# Tuning a helical minibinder against a Treponema pentapeptide repeat protein

The surface this binder covered on its target, a pentapeptide repeat protein from Treponema, was a patch of exposed phenylalanine, methionine and isoleucine side chains, interspersed with glycines and polar residues. All structures and binding effects here were computed, not measured, and may be mistaken.

Target sequence: MFNFDKKTEYDDFLELLKKTDSLNSLNLSGLEFDGLDFSKKSFTGCIFSNSKFKNCNCSNLHLRMCFFDFCEIESCNFQNSDIQFSSFGGAKIIRTDFKNSELLQNNFNGIRAEEVFFNDSDLYSSRFMFSFLKNVYFQNCNLKKTLFLHSKEDAVSYKSSNTREAVFTEGDEFV

Starting binder, 69 residues: MKSLNVKVLNSIMSDLLPILQGIAESQGNKEALEIIEKLKEAFEKNKDDEEKLREIVSDGISLLHQLIQ

Computed backbone of the complex, before any changes:
Amino acid sequence: MFNFDKKTEYDDFLELLKKTDSLNSLNLSGLEFDGLDFSKKSFTGCIFSNSKFKNCNCSNLHLRMCFFDFCEIESCNFQNSDIQFSSFGGAKIIRTDFKNSELLQNNFNGIRAEEVFFNDSDLYSSRFMFSFLKNVYFQNCNLKKTLFLHSKEDAVSYKSSNTREAVFTEGDEFV
Amino acid sequence: MKSLNVKVLNSIMSDLLPILQGIAESQGNKEALEIIEKLKEAFEKNKDDEEKLREIVSDGISLLHQLIQ
């Protein structure tokens, strides 16, 4: 019953990635992915916790109930992806692109993000609470019911976005 | 003041528990429902303990993988 701690070996994962389009219930925690092409794949219930992604093509992904908590994500492309019910909680995300994506009901709480682009995306009901956002762009997005409470922002843009029912930190803790 | 990691782990559990509950109920899986109740109890008891929270989250994710296979 509790035999789920078995991690997928890196080389076995690379082989699966070449042979299948749908990858489910894999434990890929604590791995380092450099220059890999994940594009156009579907991942369901996969664990990437504490993993590192550098220069990866993560475009056109379909993700459901996947966990990227406490990951390091650098110079990755997530454009045109469909990600729902997934967690990036506590991740460090740098120079990474999520443009033109459906990003519904995801947990981005506590991320540390620098130079990250969410432009032209649907972020309905996604959360960014307790986050540190520097040079992050949410232009032309659906931000309805998003939460940014207790976040710290430095050069964040919400231009042309739907912020109805969004909750922002007011920057009030400086009093 | 709670650490950032504790806050993040709490939010992950708050997302995960309703998902587990919904799946277990739809399956009529009474064994899973009992495990979920124990996870809820452990979560409530350890909301400020990062090491325990990581264990609880790991257990919850393991149950999720079992339920969706």

Binder helix 1 laid V8, L9 and I12 across the region around target F67 and F70, while its S11 and D15 made polar contacts. Helix 3 put I61, L64, H65 and I68 against the area around target I47 and M65. Each round modified the best design so far, which I call the template.

## Round 1: N5R/I68V

The N5R/I68V variant, modelled in complex with the target, was seemingly a weaker binder. R5 touched target F70 just as the asparagine had, while the shorter V68 traded target T44 for M65. Nearby, binder H65 lost its packing against target I47 and its hydrogen bond to the G45 backbone, which may explain the decline.

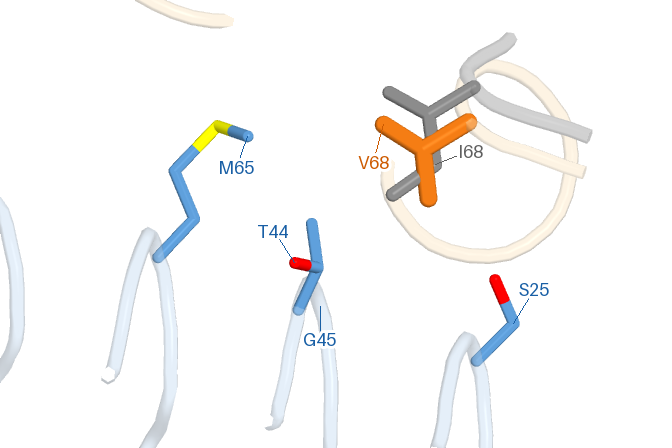
Binder I68V, with the old side chain in gray, the new in orange, and target S25, T44, G45 and M65 in blue. The close-ups each come from a single predicted structure, whose polar contacts are dashed; the description keeps to bonds found in a majority of the models.

## Round 2: V8I/I68R

Incorporating V8I/I68R was predicted to reduce affinity sharply. I8 kept target F70, G89 and G90 and added G110; R68 kept target T44 and added G45 and M65. Binder H65 again lost its hydrogen bond. The extra contacts may have reflected crowding, since glycines bring a binder right up against the target's backbone.

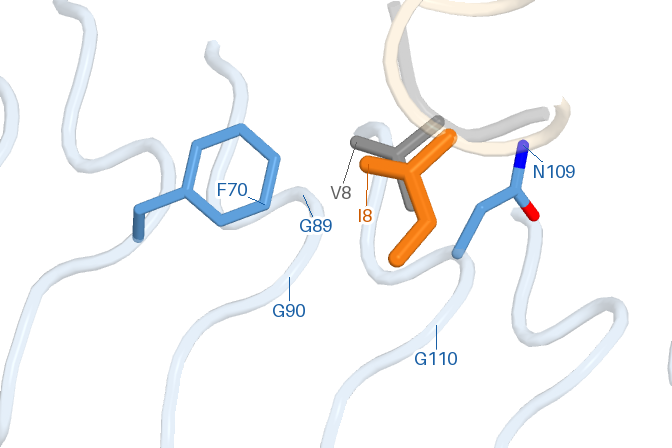
Binder V8I beside target F70, G89, G90 and G110.

## Round 3: L9D/I12V

With L9D/I12V, the binder was expected to bind far less readily. L9 had rested on target F70, and I12 on F67 and D69, but the variant could not be placed reliably. Putting a carboxylate against an aromatic ring while trimming a neighboring hydrophobic residue plausibly undermined the packing of helix 1.

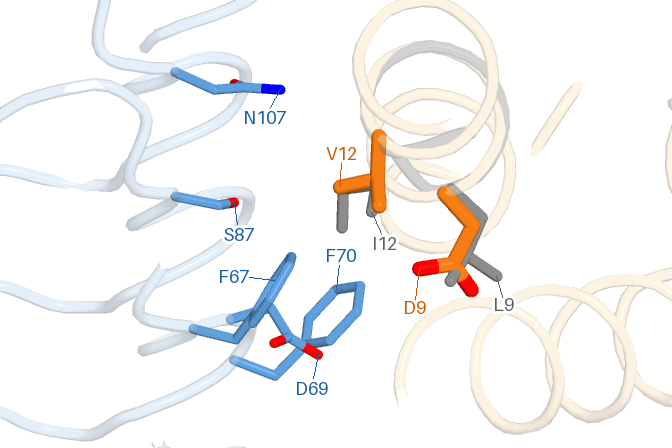
Binder L9D/I12V laid onto the template's pose, near target F67, D69 and F70.

## Round 4: K7I/H65K

I'd call K7I/H65K neutral for predicted binding, and the template stayed. I7 lay against target F130 as the lysine had, suggesting that this contact needed no charge. K65 retained target S25 and I47 and reached D5, perhaps offsetting the lost hydrogen bond to the G45 backbone.

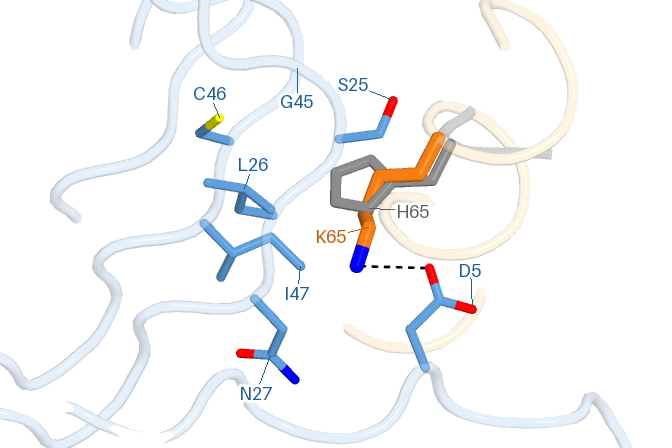
Binder H65K among target D5, S25, G45 and I47.

## Round 5: L9F/R54W

In the modelled complex, L9F/R54W looked like a much weaker binder. Both positions faced target F70, with L9 packed against it and R54 only grazing it. No dependable binding arrangement emerged, so I can only infer that two new rings were too much bulk there.

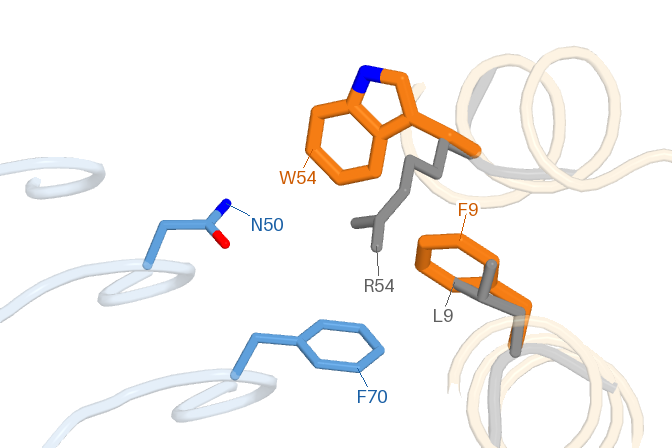
Binder L9F/R54W superimposed on the template's pose, with target N50 and F70.

## Round 6: I35Y/L64F

Introducing I35Y/L64F left computed affinity about the same, and neither substitution was kept. On helix 2, Y35 held on to target F2 but lost M1. F64 preserved the leucine's contacts with target M65 and F67 and added G45. A ring apparently fitted here, though the pair brought no net benefit.

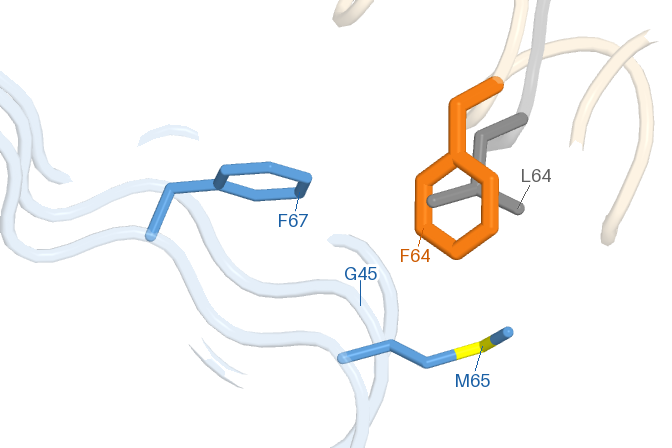
Binder L64F next to target G45, M65 and F67.

## Round 7: S14E/L17I

Carrying S14E/L17I, the binder was predicted to bind as before. Neither helix 1 position made a persistent target contact with either side chain, which probably explains the indifference. The template was unchanged.

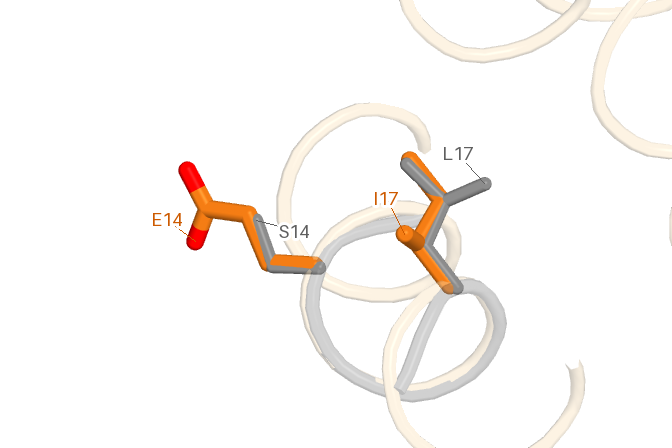
Binder S14E/L17I, with no target residue near enough to draw.

## Round 8: K7Y/D15W

I'd rate K7Y/D15W a heavy loser for predicted binding. Y7 stayed on target F130. D15 had formed a salt bridge with target R127 and a hydrogen bond to N107; W15 replaced these with packing on target F67, F85, S86, S87 and N107, plus a hydrogen bond to the Q105 backbone. Binder S11 also lost its bond to target N107, and binder N5 left target F70. Broader packing seemed a poor exchange for well-matched polar partners.

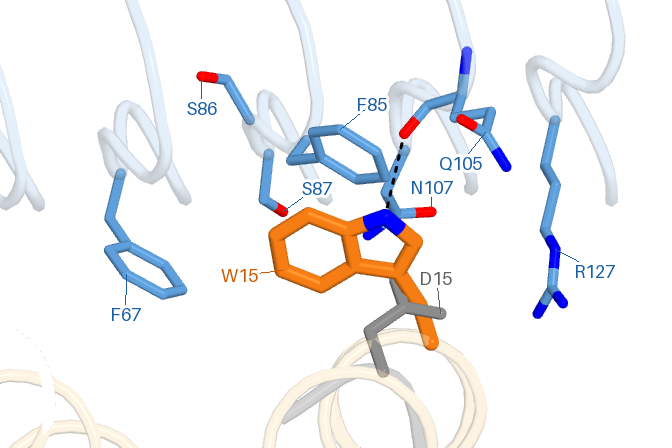
Binder D15W among target F67, F85, Q105, N107 and R127.

## Round 9: R54W/I68Y

Modelled with the target, R54W/I68Y appeared to be a far weaker binder. R54 had skimmed target F70 and I68 had sat on T44, but the variant's placement was too uncertain to read new contacts. R54W had now featured in two large losses, though never alone.

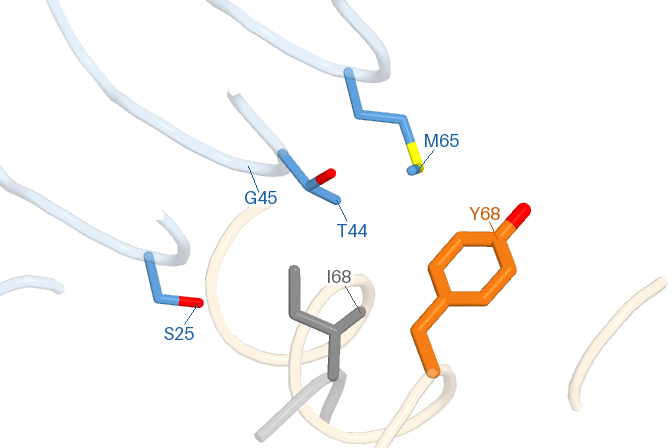
Binder I68Y near target S25, T44, G45 and M65.

## Round 10: L16F/Q66F

Adding L16F/Q66F lowered the predicted affinity. F16 turned a marginal contact with target F67 into real packing, while F66 lost the glutamine's faint touch on target M1. Binder H65 gave up target I47 and the G45 hydrogen bond, so a gain on helix 1 may have come at the expense of helix 3.

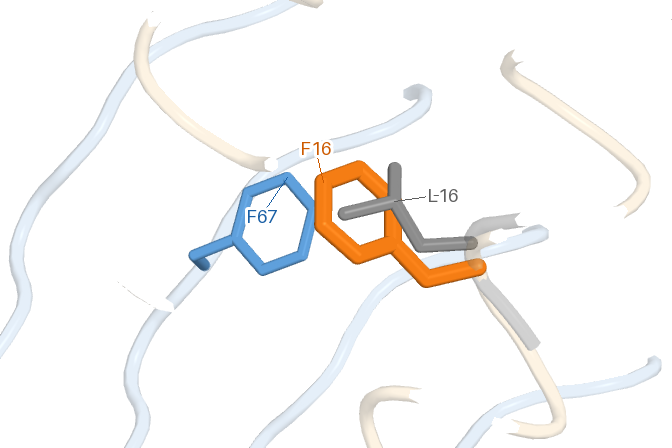
Binder L16F beside target F67.

## Round 11: I12S/H65L

With I12S/H65L, the modelled binder engaged the target much less readily. It had no trustworthy pose to inspect. Serine removed most of the hydrocarbon that had covered target F67, and leucine could not reproduce the histidine's hydrogen bond to target G45. Either could have been responsible.

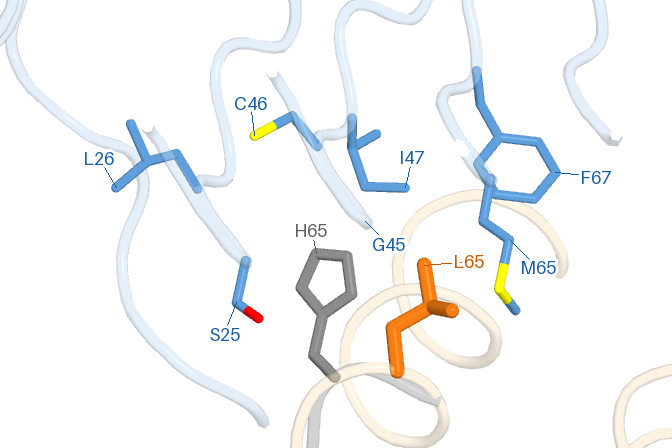
Binder H65L with target S25, G45 and I47.

## Round 12: V8W/S62V

I'd count V8W/S62V as a major loss for predicted binding. V8 had nestled against target F70, G89 and G90, whereas S62 only brushed target F4 and D5. The variant found no convincing placement. I suspect tryptophan was too large for the valine's shallow site, although it was not tested separately.

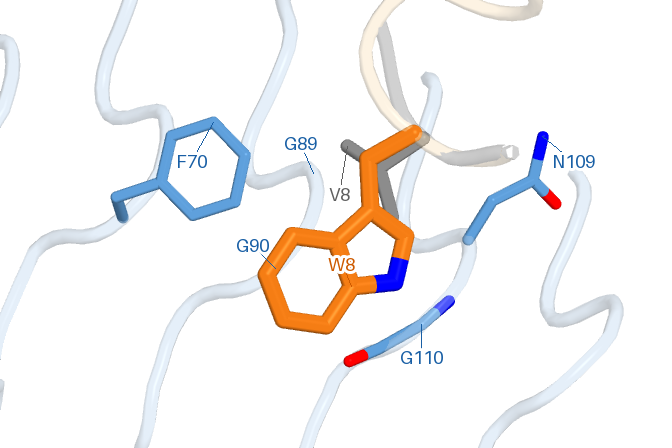
Binder V8W overlaid on the template's pose, against target F70, G89, G90 and G110.

## Round 13: I19L/I61K

The I19L/I61K variant, modelled on the target, was seemingly a far stronger binder, and it became the template. L19 kept the existing contact with target M65. K61 still packed on target I47 and F67, but added a hydrogen bond to S49 and a salt bridge with D69.

Lysine suits such a mixed site because its methylenes can cover hydrophobic residues while its charged tip reaches polar partners beyond them. That made I61K the likelier contributor, without ruling out I19L.

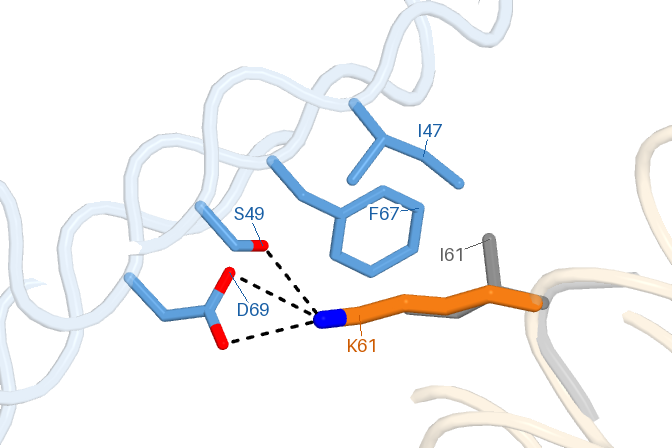
Binder I61K with target I47, S49, F67 and D69.

## Round 14: K7I/H65A

Incorporating K7I/H65A was predicted to boost affinity, and both substitutions were carried forward. I7 maintained the contact with target F130. In the round 13 template, H65 had touched target D5, S25, L26 and I47 and hydrogen bonded to D5 and G45. A65 touched only target S25, bonding to it through its own backbone.

Elsewhere, binder L16 gained packing on target F67, and binder I68 on target M65. The small alanine may have let the helices settle, making the histidine's bonds dispensable. K7I had been part of a neutral pair in round 4, which hints at H65A, but that was on a different template.

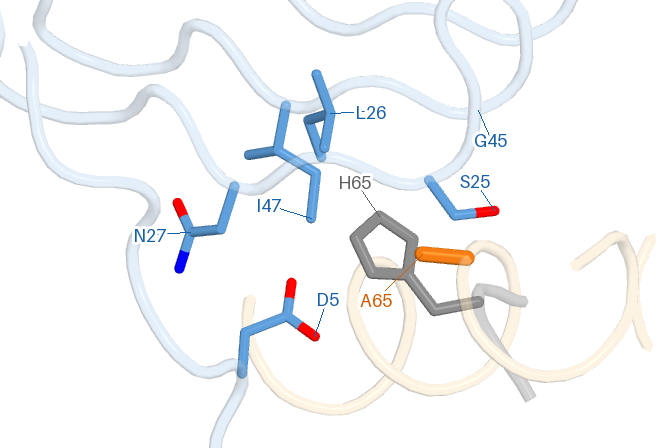
Binder H65A near target D5, S25, L26, G45 and I47.

## Round 15: L19F/I68V

Bearing L19F/I68V, the binder was expected to bind about as readily as before, so the template stood. F19 moved from target M65 to F85, apparently swapping one hydrophobic partner for another. V68 retained target T44 and M65 but no longer reached G45.

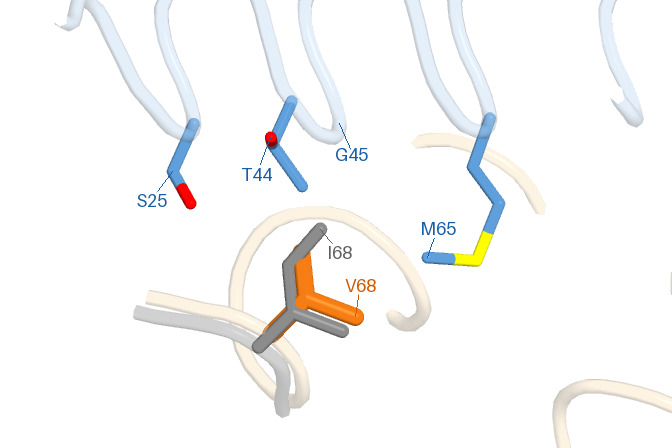
Binder I68V beside target S25, T44, G45 and M65.

## Round 16: D59S/I68V

I'd call D59S/I68V a draw for predicted binding, and it was not adopted. D59 had scarcely reached target F2 and F4, while S59 rested on target M1. V68 behaved as in the previous round, and the backbone of binder Q69 gained a hydrogen bond to target S25. Valine thus seemed tolerable at 68, suggesting that round 1 reflected N5R or the older template.

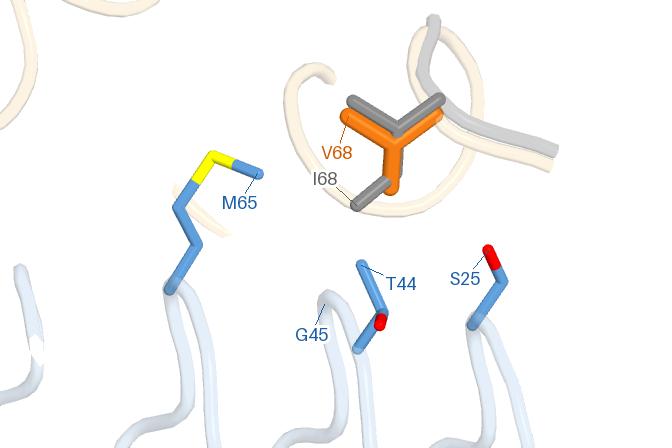
Binder I68V with target S25, T44, G45 and M65 around it.

## Round 17: M1T/K61W

The modelled M1T/K61W variant came out as a much weaker binder. Binder position 1 had no stable target contact before or after, which points to K61W. Tryptophan packed on target I47, M65 and F67 and hydrogen bonded to the M65 backbone, but forfeited the links to S49 and D69.

The binder also shifted. Despite some new helix 1 contacts, its V8, L19 and L64 lost target G90, M65 and F67, respectively. Aromatic bulk apparently could not replace the lysine's charged tip.

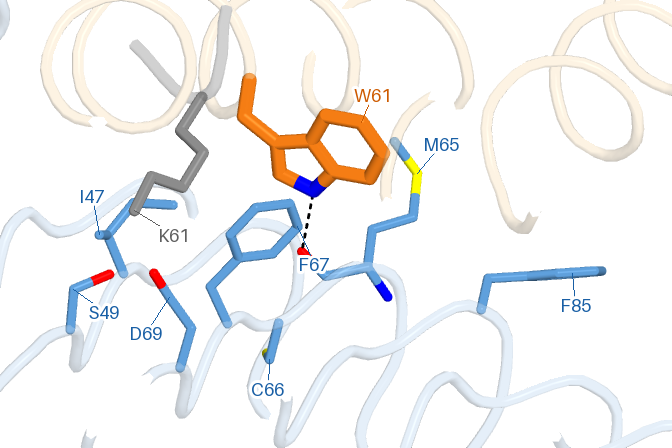
Binder K61W among target I47, S49, M65, F67 and D69.

## What this target wants from a binder

The best design was the round 14 template, carrying K7I/I19L/I61K/H65A. It had a confidently modelled interface and was predicted to bind far better than the start.

Final sequence: MKSLNVIVLNSIMSDLLPLLQGIAESQGNKEALEIIEKLKEAFEKNKDDEEKLREIVSDGKSLLAQLIQ

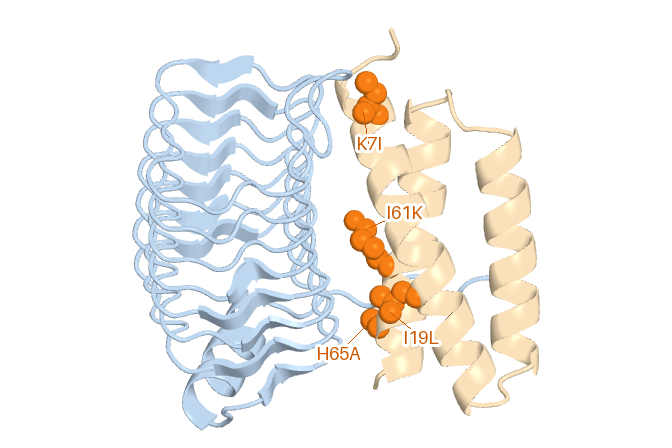
The whole final complex, with the target in pale blue, the binder in pale orange and the side chains changed from the start as orange spheres.

On binder helix 1, the predictions favored compact aliphatic residues: V8 against target F70, G89 and G90, L9 on F70, and I12 and L16 on F67. Binder I7 and L19 flanked these, on target F130 and M65. Polar side chains were favored at binder S11 and D15, which between them engaged target N107, N109 and R127.

On helix 3, the strongest lead was lysine at 61, lying across target I47 and F67 to reach S49 and D69. The best model combined it with a small residue at binder 65 and hydrophobic ones at 64 and 68, around target M65.

The predictions disfavored variants with extra bulk at binder 8, 9, 16, 54 or 68, a charge at 9, a smaller residue at 12, or tryptophan in place of either salt bridge. Because substitutions came in pairs, these preferences remain inferences. Overall, the models favored snug packing with matched charges over simply touching more of the target.